# Nanobody variants against a DUF1330 domain-containing protein

The target is a DUF1330 domain-containing protein from Pseudomonadota.

Target sequence: MIFFVDEKIEDYARFCEWFNTEAVSQLEALGGKVLVQGVNSEDEQNLRLVMELPDSETLERLVTDPEFTAARVSAGVHVDTTVLTVLKD

Starting nanobody, numbered sequentially along the chain: QVQLVETGGGLVQPGGSLRLSCTASGFTFSSYFMYWVRQAPGKGLEWLSGISRSGEVTSYARSVKGRFTISRDNAKNTLYLQMNSLQPDDTAVYFCVKNNREGDSIHFTFYWGQGTQVTVSS

Here is the predicted structure of the unmutated complex.
């Protein structure tokens, strides 16, 4: 399944240091991958991700996991701004 | 009106147990992820546990894993937190939290209950 993520972050370079190592490894271990990663060109604190996971149960494990939430906070994600949309291809 | 009402808090001795309940109204309870979050005096928010819409997927912070159990009864619109082996560090206000939805999008602009106080003291 493919999903789109829109969220506010403190700093894109700081996010990338965590995301491109720790988070990508975790996603790949779950059978997922990152398809698109970037920020709004007119607001570099506005993160845009397109990601793939094998099924909805895997997505539910991520969104309910307090440890993943804590890691995102440490990386500068404003977790109360996240909007997640499942895409249909 | 969305309402989340927490009950079951109180004073308990170290090693004791409490069961928190959160009664939900004003929305389709079974359509939302639910969470427990606590705030100790003078400290930030600590996300403790989350549960899927069906209740089949649960997750826990390392600080409470093995001691706390999240569950839900969708027929009764109620979320639960069974807390065992309570220690003074567990003293906090405990909040029931839901995510939001807009069409097919899941929004983590959270709605919070009023909280219930848990005090662990000898």
């Amino acid at each position: 399944m493919i999903f789109f993520v829109d969220e506010k972050i403190e700093d894109y370079a700081r996010f990338c240091e965590w995301f491109n190592t720790e988070a990508v490894s975790q996603l790949e271990a779950l059978g997922g991958k990152v398809l698109v990663q970037g920020v709004n060109s007119e607001d570099e604190q506005n993160l845009r991700l397109v990601m793939e996971l094998p099924d909805s149960e895997t997505l539910e494990r991520l969104v309910t996991d307090p440890e993943f939430t804590a890691a995102r906070v440490s990386a500068g994600v404003h977790v109360d701004t996240t909007v997640l949309t499942v895409l249909k291809d | 009106q969305v309402q989340l009402v927490e009950t079951g808090g109180g004073l308990v001795q170290p090693g004791g147990s409490l069961r928190l309940s959160c009664t939900a109204s004003g929305f389709t309870f079974s359509s939302y992820f639910m969470y427990w979050v606590r705030q100790a005096p003078g400290k930030g928010l600590e996300w403790l546990s989350g549960i899927s819409r069906s209740g089949e997927v649960t997750s826990y912070a390392r600080s409470v894993k093995g001691r706390f159990t999240i569950s839900r009864d969708n027929a009764k619109n109620t979320l639960y937190l069974q807390m065992n082996s309570l220690q003074p560090d567990d003293t906090a206000v405990y909040f029931c939290v839901k995510n939001n939805r807009e069409g097919d999008s899941i929004h983590f602009t959270f709605y919070w209950g009023q909280g219930t106080q848990v005090t662990v003291s000898s």

All structures and binding changes are computed predictions, not laboratory measurements.

## Trial 1: V57Q + F108L

If the binder receives V57Q + F108L, it is predicted to bind far less strongly than the starting design. Binder V57, in CDR2, rests against target E57 and R61, while binder F108, in CDR3, contacts target V63 and T82. A polar glutamine and a smaller leucine may weaken this packing, but the variant cannot be placed reliably. The start remains the running best.

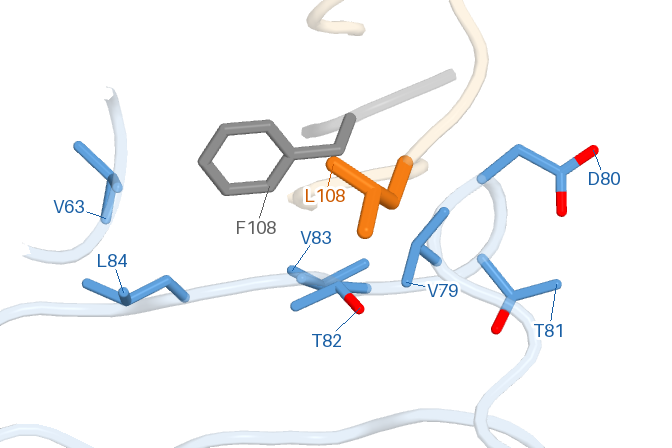
F108L overlaid on the earlier pose near target V63 and T82, with the old side chain gray, the new one orange and target residues blue. These views use one predicted model apiece and draw its polar contacts as dashes; the text follows the consensus of the predictions, so the two can differ.

## Trial 2: Y35F + S59F

Carrying Y35F + S59F, the binder forms a far weaker predicted interaction than the running best. Binder Y35 hydrogen-bonds to the backbone of target V63, and binder S59 to target T64. Phenylalanine lacks the hydroxyl needed for either bond, a plausible cause, although the new binding geometry is uncertain.

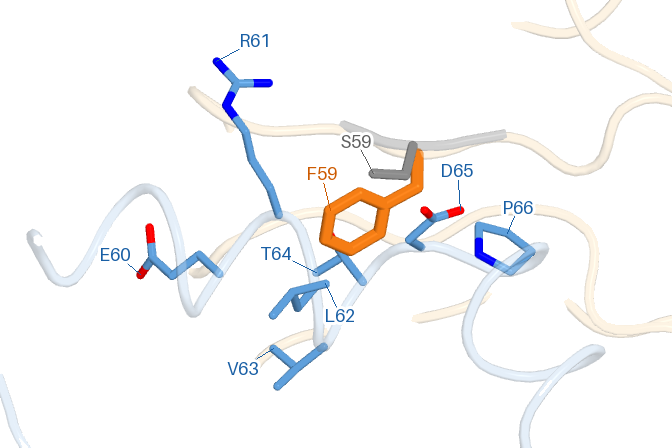
S59F overlaid on the earlier pose near target T64, D65 and P66.

## Trial 3: R53H + F110E

Under R53H + F110E, the interface is expected to become much weaker. Binder R53 forms a salt bridge with target E60 that a shorter, mostly neutral histidine is unlikely to keep. Binder F110 lies against target D80, which could repel a glutamate. No dependable pose emerges to support either inference.

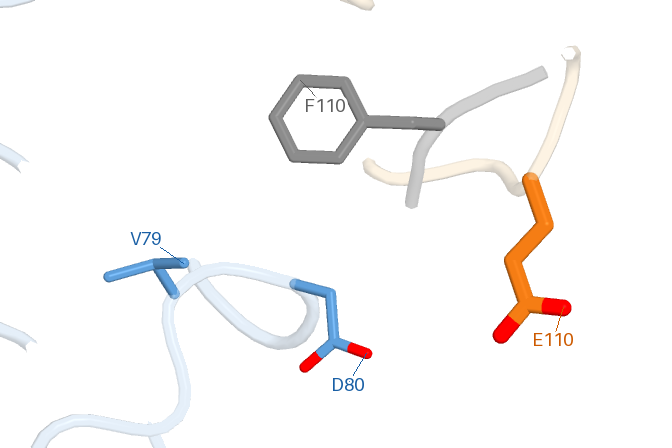
F110E overlaid on the earlier pose beside target V79 and D80.

## Trial 4: Y35N + S59Y

The binder bearing Y35N + S59Y is predicted to hold the target far less well than the running best, and its placement is unclear. Both new side chains can form hydrogen bonds, but asparagine may fall short of the target V63 backbone, and tyrosine may be too large beside target T64 and D65. Polarity alone appears insufficient.

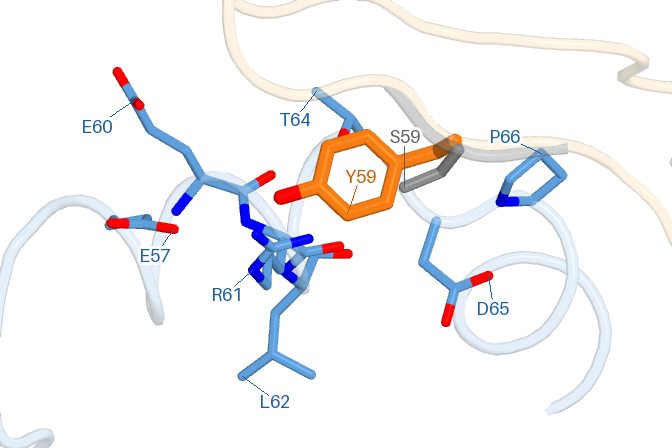
S59Y overlaid on the earlier pose near target R61, T64 and D65.

## Trial 5: G50S + V57L

Predicted binding under G50S + V57L is impaired. Binder G50 only grazes target T64 and P66, and binder V57 meets the helical target residues E57 and R61. Both mutations add bulk and could hinder the close approach of CDR2, though the variant's own contacts are unresolved.

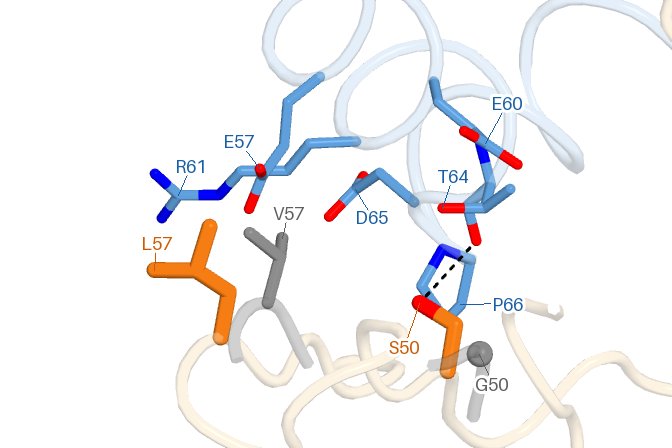
G50S + V57L with target E57, R61, T64 and P66.

## Trial 6: I51A + S52R

If the binder takes I51A + S52R, it is expected to bind much less strongly. Binder I51 has little contact with target T64, so alanine may instead disturb the nanobody's own packing. Binder S52 sits against target E60, where arginine offers a complementary charge but may lack room. The model gives no trustworthy arrangement for the variant.

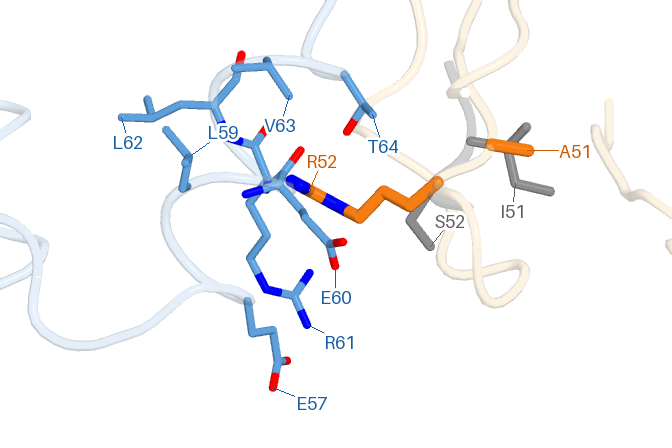
I51A + S52R overlaid on the earlier pose near target E60 and T64.

## Trial 7: S105E + F110Y

Carrying S105E + F110Y, the binder forms a far stronger predicted interaction than the running best. Binder residue 105 exchanges a hydrogen bond to target T85 for packing against target V83, a strand residue that glutamate's longer carbon chain may reach more easily. Binder Y110 keeps the contact with target D80 and adds a hydroxyl that may suit this polar loop.

These modest contact changes do not explain so large a gain, and neither mutation is tested alone. Both carry forward in the new running best.

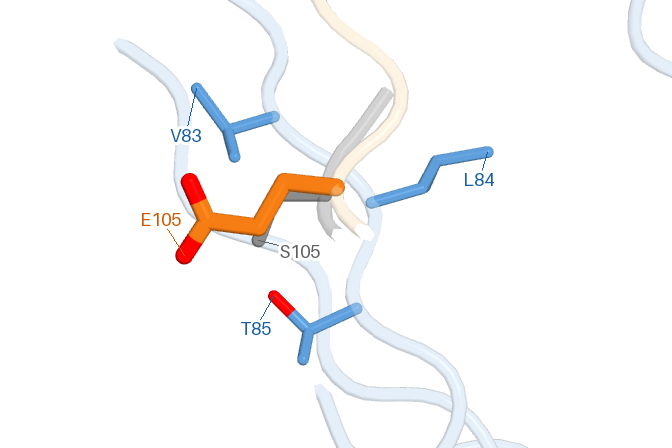
S105E beside target V83, L84 and T85.

## Trial 8: F33V + F108G

Under F33V + F108G, the modelled interface becomes far weaker, with no reliable pose. In the running best, binder F33 contacts target E60 and V63, while binder F108 contacts target V63, T82 and L84. Removing both rings probably strips away much of the hydrophobic packing around target V63.

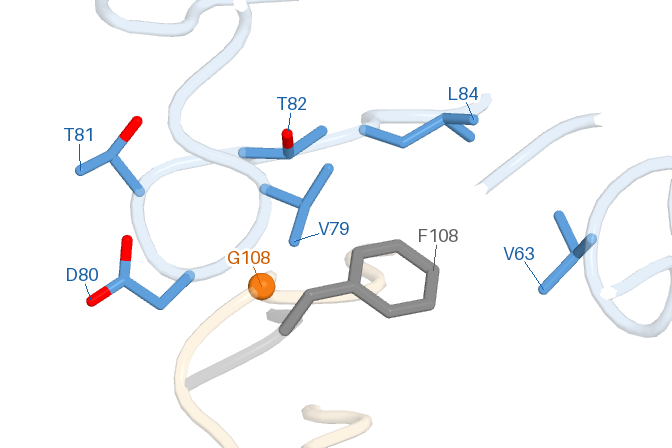
F108G among target V63, T82 and L84.

## Trial 9: G50S + F108H

The binder bearing G50S + F108H is predicted to attach much more poorly than the running best. Binder G50 now shares a backbone hydrogen bond with target T64, leaving perhaps little space for a side chain. Histidine keeps a ring at binder position 108, but a smaller, more polar one that may suit target V63 and L84 less well. The resulting contacts are uncertain.

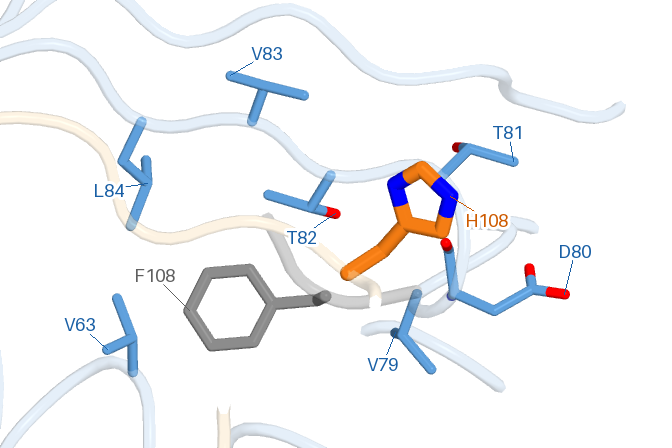
F108H among target V63, T82 and L84.

## Trial 10: S59P + F108Y

Computed binding under S59P + F108Y is severely impaired. Binder P59 touches target T64, D65 and P66 but lacks serine's hydrogen bond to T64. Binder Y108 retains the packing against target V63 and T82 and the backbone bond to T82, yet loses target L84. Either loss could matter, and a new contact between binder E105 and target T85 does not compensate.

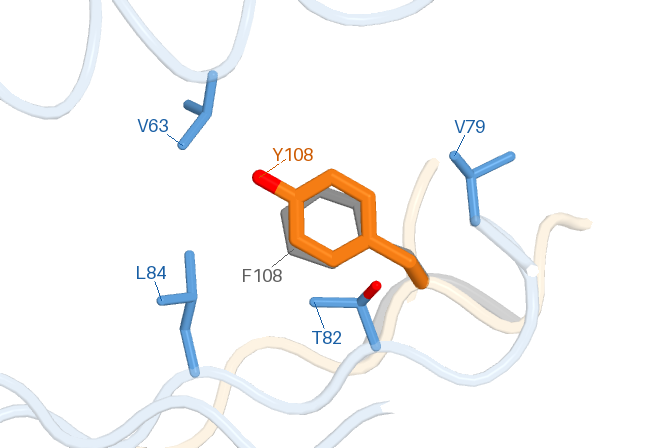
F108Y with target V63, V79, T82 and L84.

## Trial 11: F33D + E105R

If the binder receives F33D + E105R, it is predicted to bind far less strongly. Aspartate at binder position 33 would remove the ring from target V63 and put a negative charge near target E60. Arginine at binder position 105 reverses the charge and adds length beside target V83. The variant has no well-defined pose, and the two effects cannot be separated.

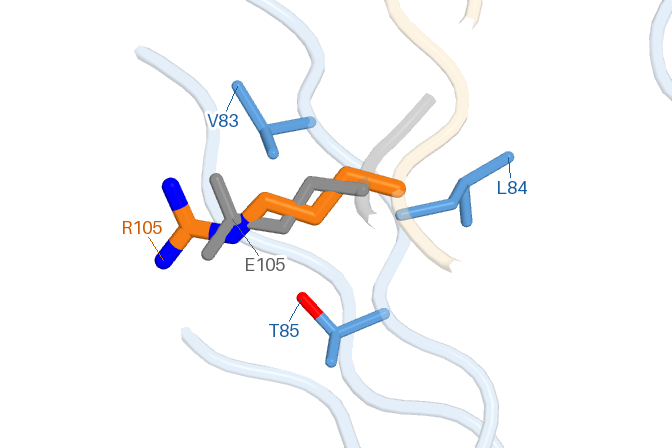
E105R beside target V83, L84 and T85.

## Trial 12: F33L + I106K

Carrying F33L + I106K, the binder forms a much weaker modelled interaction than the running best, with uncertain geometry. Leucine may not reproduce the flat surface that binder F33 presents to target E60 and V63. Binder I106 bonds to target L84 backbone to backbone, which lysine could also do, but its charge may be unfavorable beside that nonpolar residue.

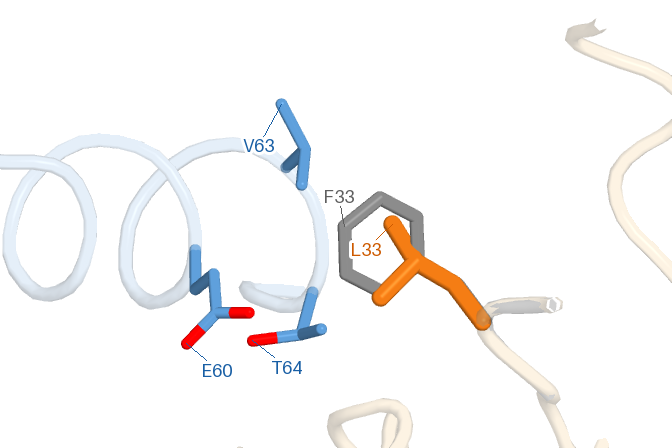
F33L overlaid on the earlier pose near target E60, V63 and T64.

## Trial 13: G50S + V57H

Under G50S + V57H, the interface is expected to become weaker. Binder S50 contacts target T64 and hydrogen-bonds to its backbone, while binder H57 gains a hydrogen bond to target R61 but gives up valine's contact with target E60. Elsewhere, binder F33, Y35 and E105 gain contacts with target R61, T64 and T85, respectively.

However, binder F33 loses target V63, binder Y35 loses its bond to that residue's backbone, and binder S52 loses target E60. The new interactions appear to displace more useful ones.

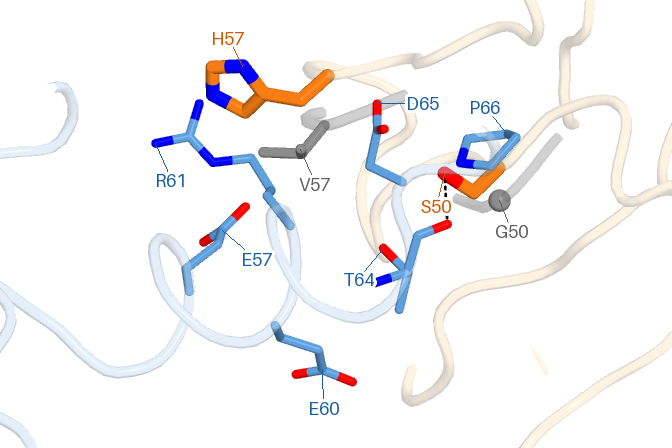
G50S + V57H with target E60, R61 and T64.

## Trial 14: Y35L + Y110S

The binder bearing Y35L + Y110S is predicted to grip the target far less well than the running best. Leucine cannot replace the hydrogen bond from binder Y35 to the target V63 backbone, and serine offers target D80 much less surface than binder Y110 does. Both losses may contribute, though the complex is too uncertain to confirm them.

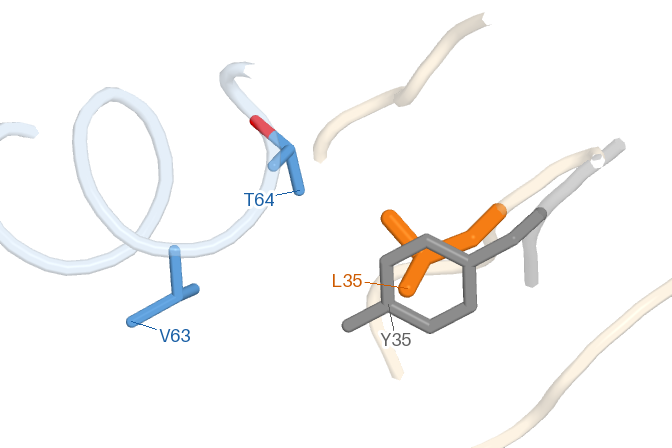
Y35L beside target V63 and T64.

## Trial 15: S52E + E105Q

Predicted binding under S52E + E105Q is greatly impaired, and no clear pose results. Glutamate at binder position 52 would bring bulk and a like charge to target E60. Glutamine at binder position 105 keeps roughly the shape that meets target V83 but drops the charge. Repulsion from target E60 is plausible, though not isolated here.

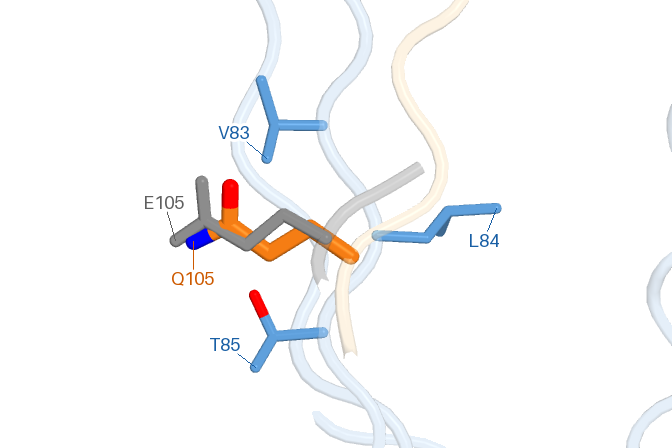
E105Q beside target V83, L84 and T85.

## Trial 16: E56R + I106M

If the binder takes E56R + I106M, it is predicted to bind more strongly. Binder M106 keeps the backbone hydrogen bond with target L84 and now also packs against it, perhaps because methionine is flexible and unbranched. Binder F108 loses its contact with that leucine, while binder E105 gains one with target T85.

Binder position 56 has no persistent target contact before or after, although arginine could complement this acidic surface from a distance. The credit cannot be divided, and both mutations join the running best.

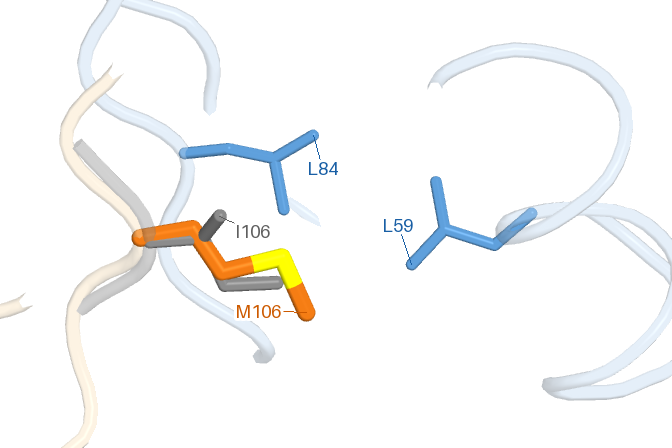
I106M with target L59 and L84.

## Trial 17: S59H + E105G

Carrying S59H + E105G, the binder forms a far weaker predicted interaction than the running best. Histidine may not fit where binder S59 bonds to target T64 and touches target D65. Glycine removes the side chain with which binder E105 meets target V83 and T85, and may loosen CDR3. The variant's placement is unreliable, and neither mutation is kept.

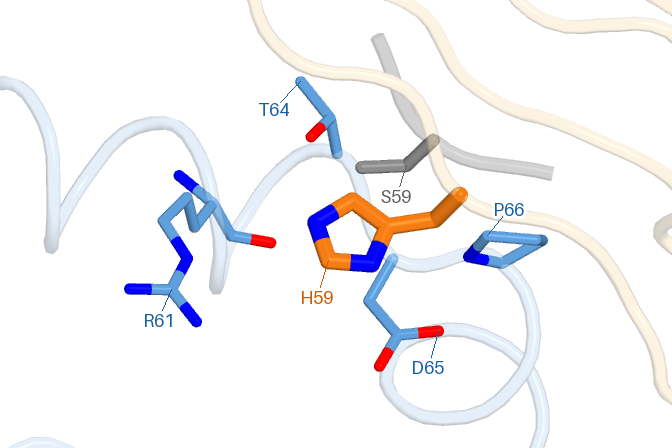
S59H near target T64, D65 and P66.

## Final design: E56R + S105E + I106M + F110Y

The best design overall comes from trial 16. Its interface is modelled with confidence, and its predicted binding is far stronger than that of the start.

Final sequence: QVQLVETGGGLVQPGGSLRLSCTASGFTFSSYFMYWVRQAPGKGLEWLSGISRSGRVTSYARSVKGRFTISRDNAKNTLYLQMNSLQPDDTAVYFCVKNNREGDEMHFTYYWGQGTQVTVSS

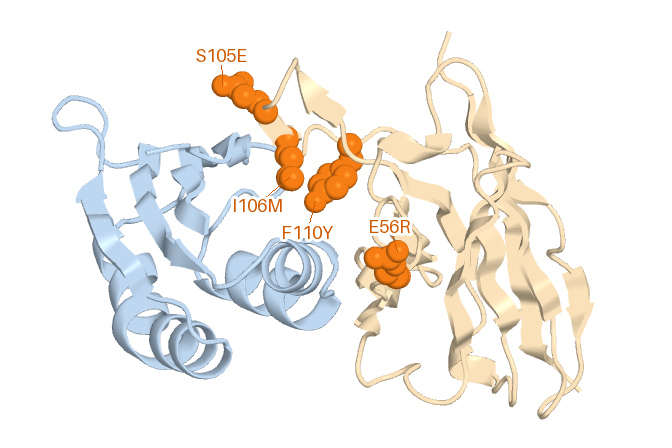
The whole final complex, with the target pale blue, the binder pale orange and the side chains that differ from the start as orange spheres.

## What the predictions favor

Because every trial pairs two mutations, preferences at single positions are inferences. Against the target's helical region, the predictions favor aromatic binder F33 over target V63, hydrogen bonds from the hydroxyls of binder Y35 and S59, and positive binder R53 opposite target E60. Compact binder G50, S52 and V57 appear to let CDR2 sit close. Binder framework residues W47 and R62, never varied, add packing at target P66 and T69 and a salt bridge to target E67, respectively.

Along the target's loop and strand from D80 to T85, the predictions favor backbone pairing through binder positions 106 and 108. The preferred binder side chains are glutamate at 105, a flexible, nonpolar methionine at 106, phenylalanine at 108 and an aromatic tyrosine at 110.

The predictions disfavor shrinking the binder's interface aromatics, making its position 108 more polar, enlarging its positions 50, 52, 57 or 59, and placing acidic side chains against target E60 or D80.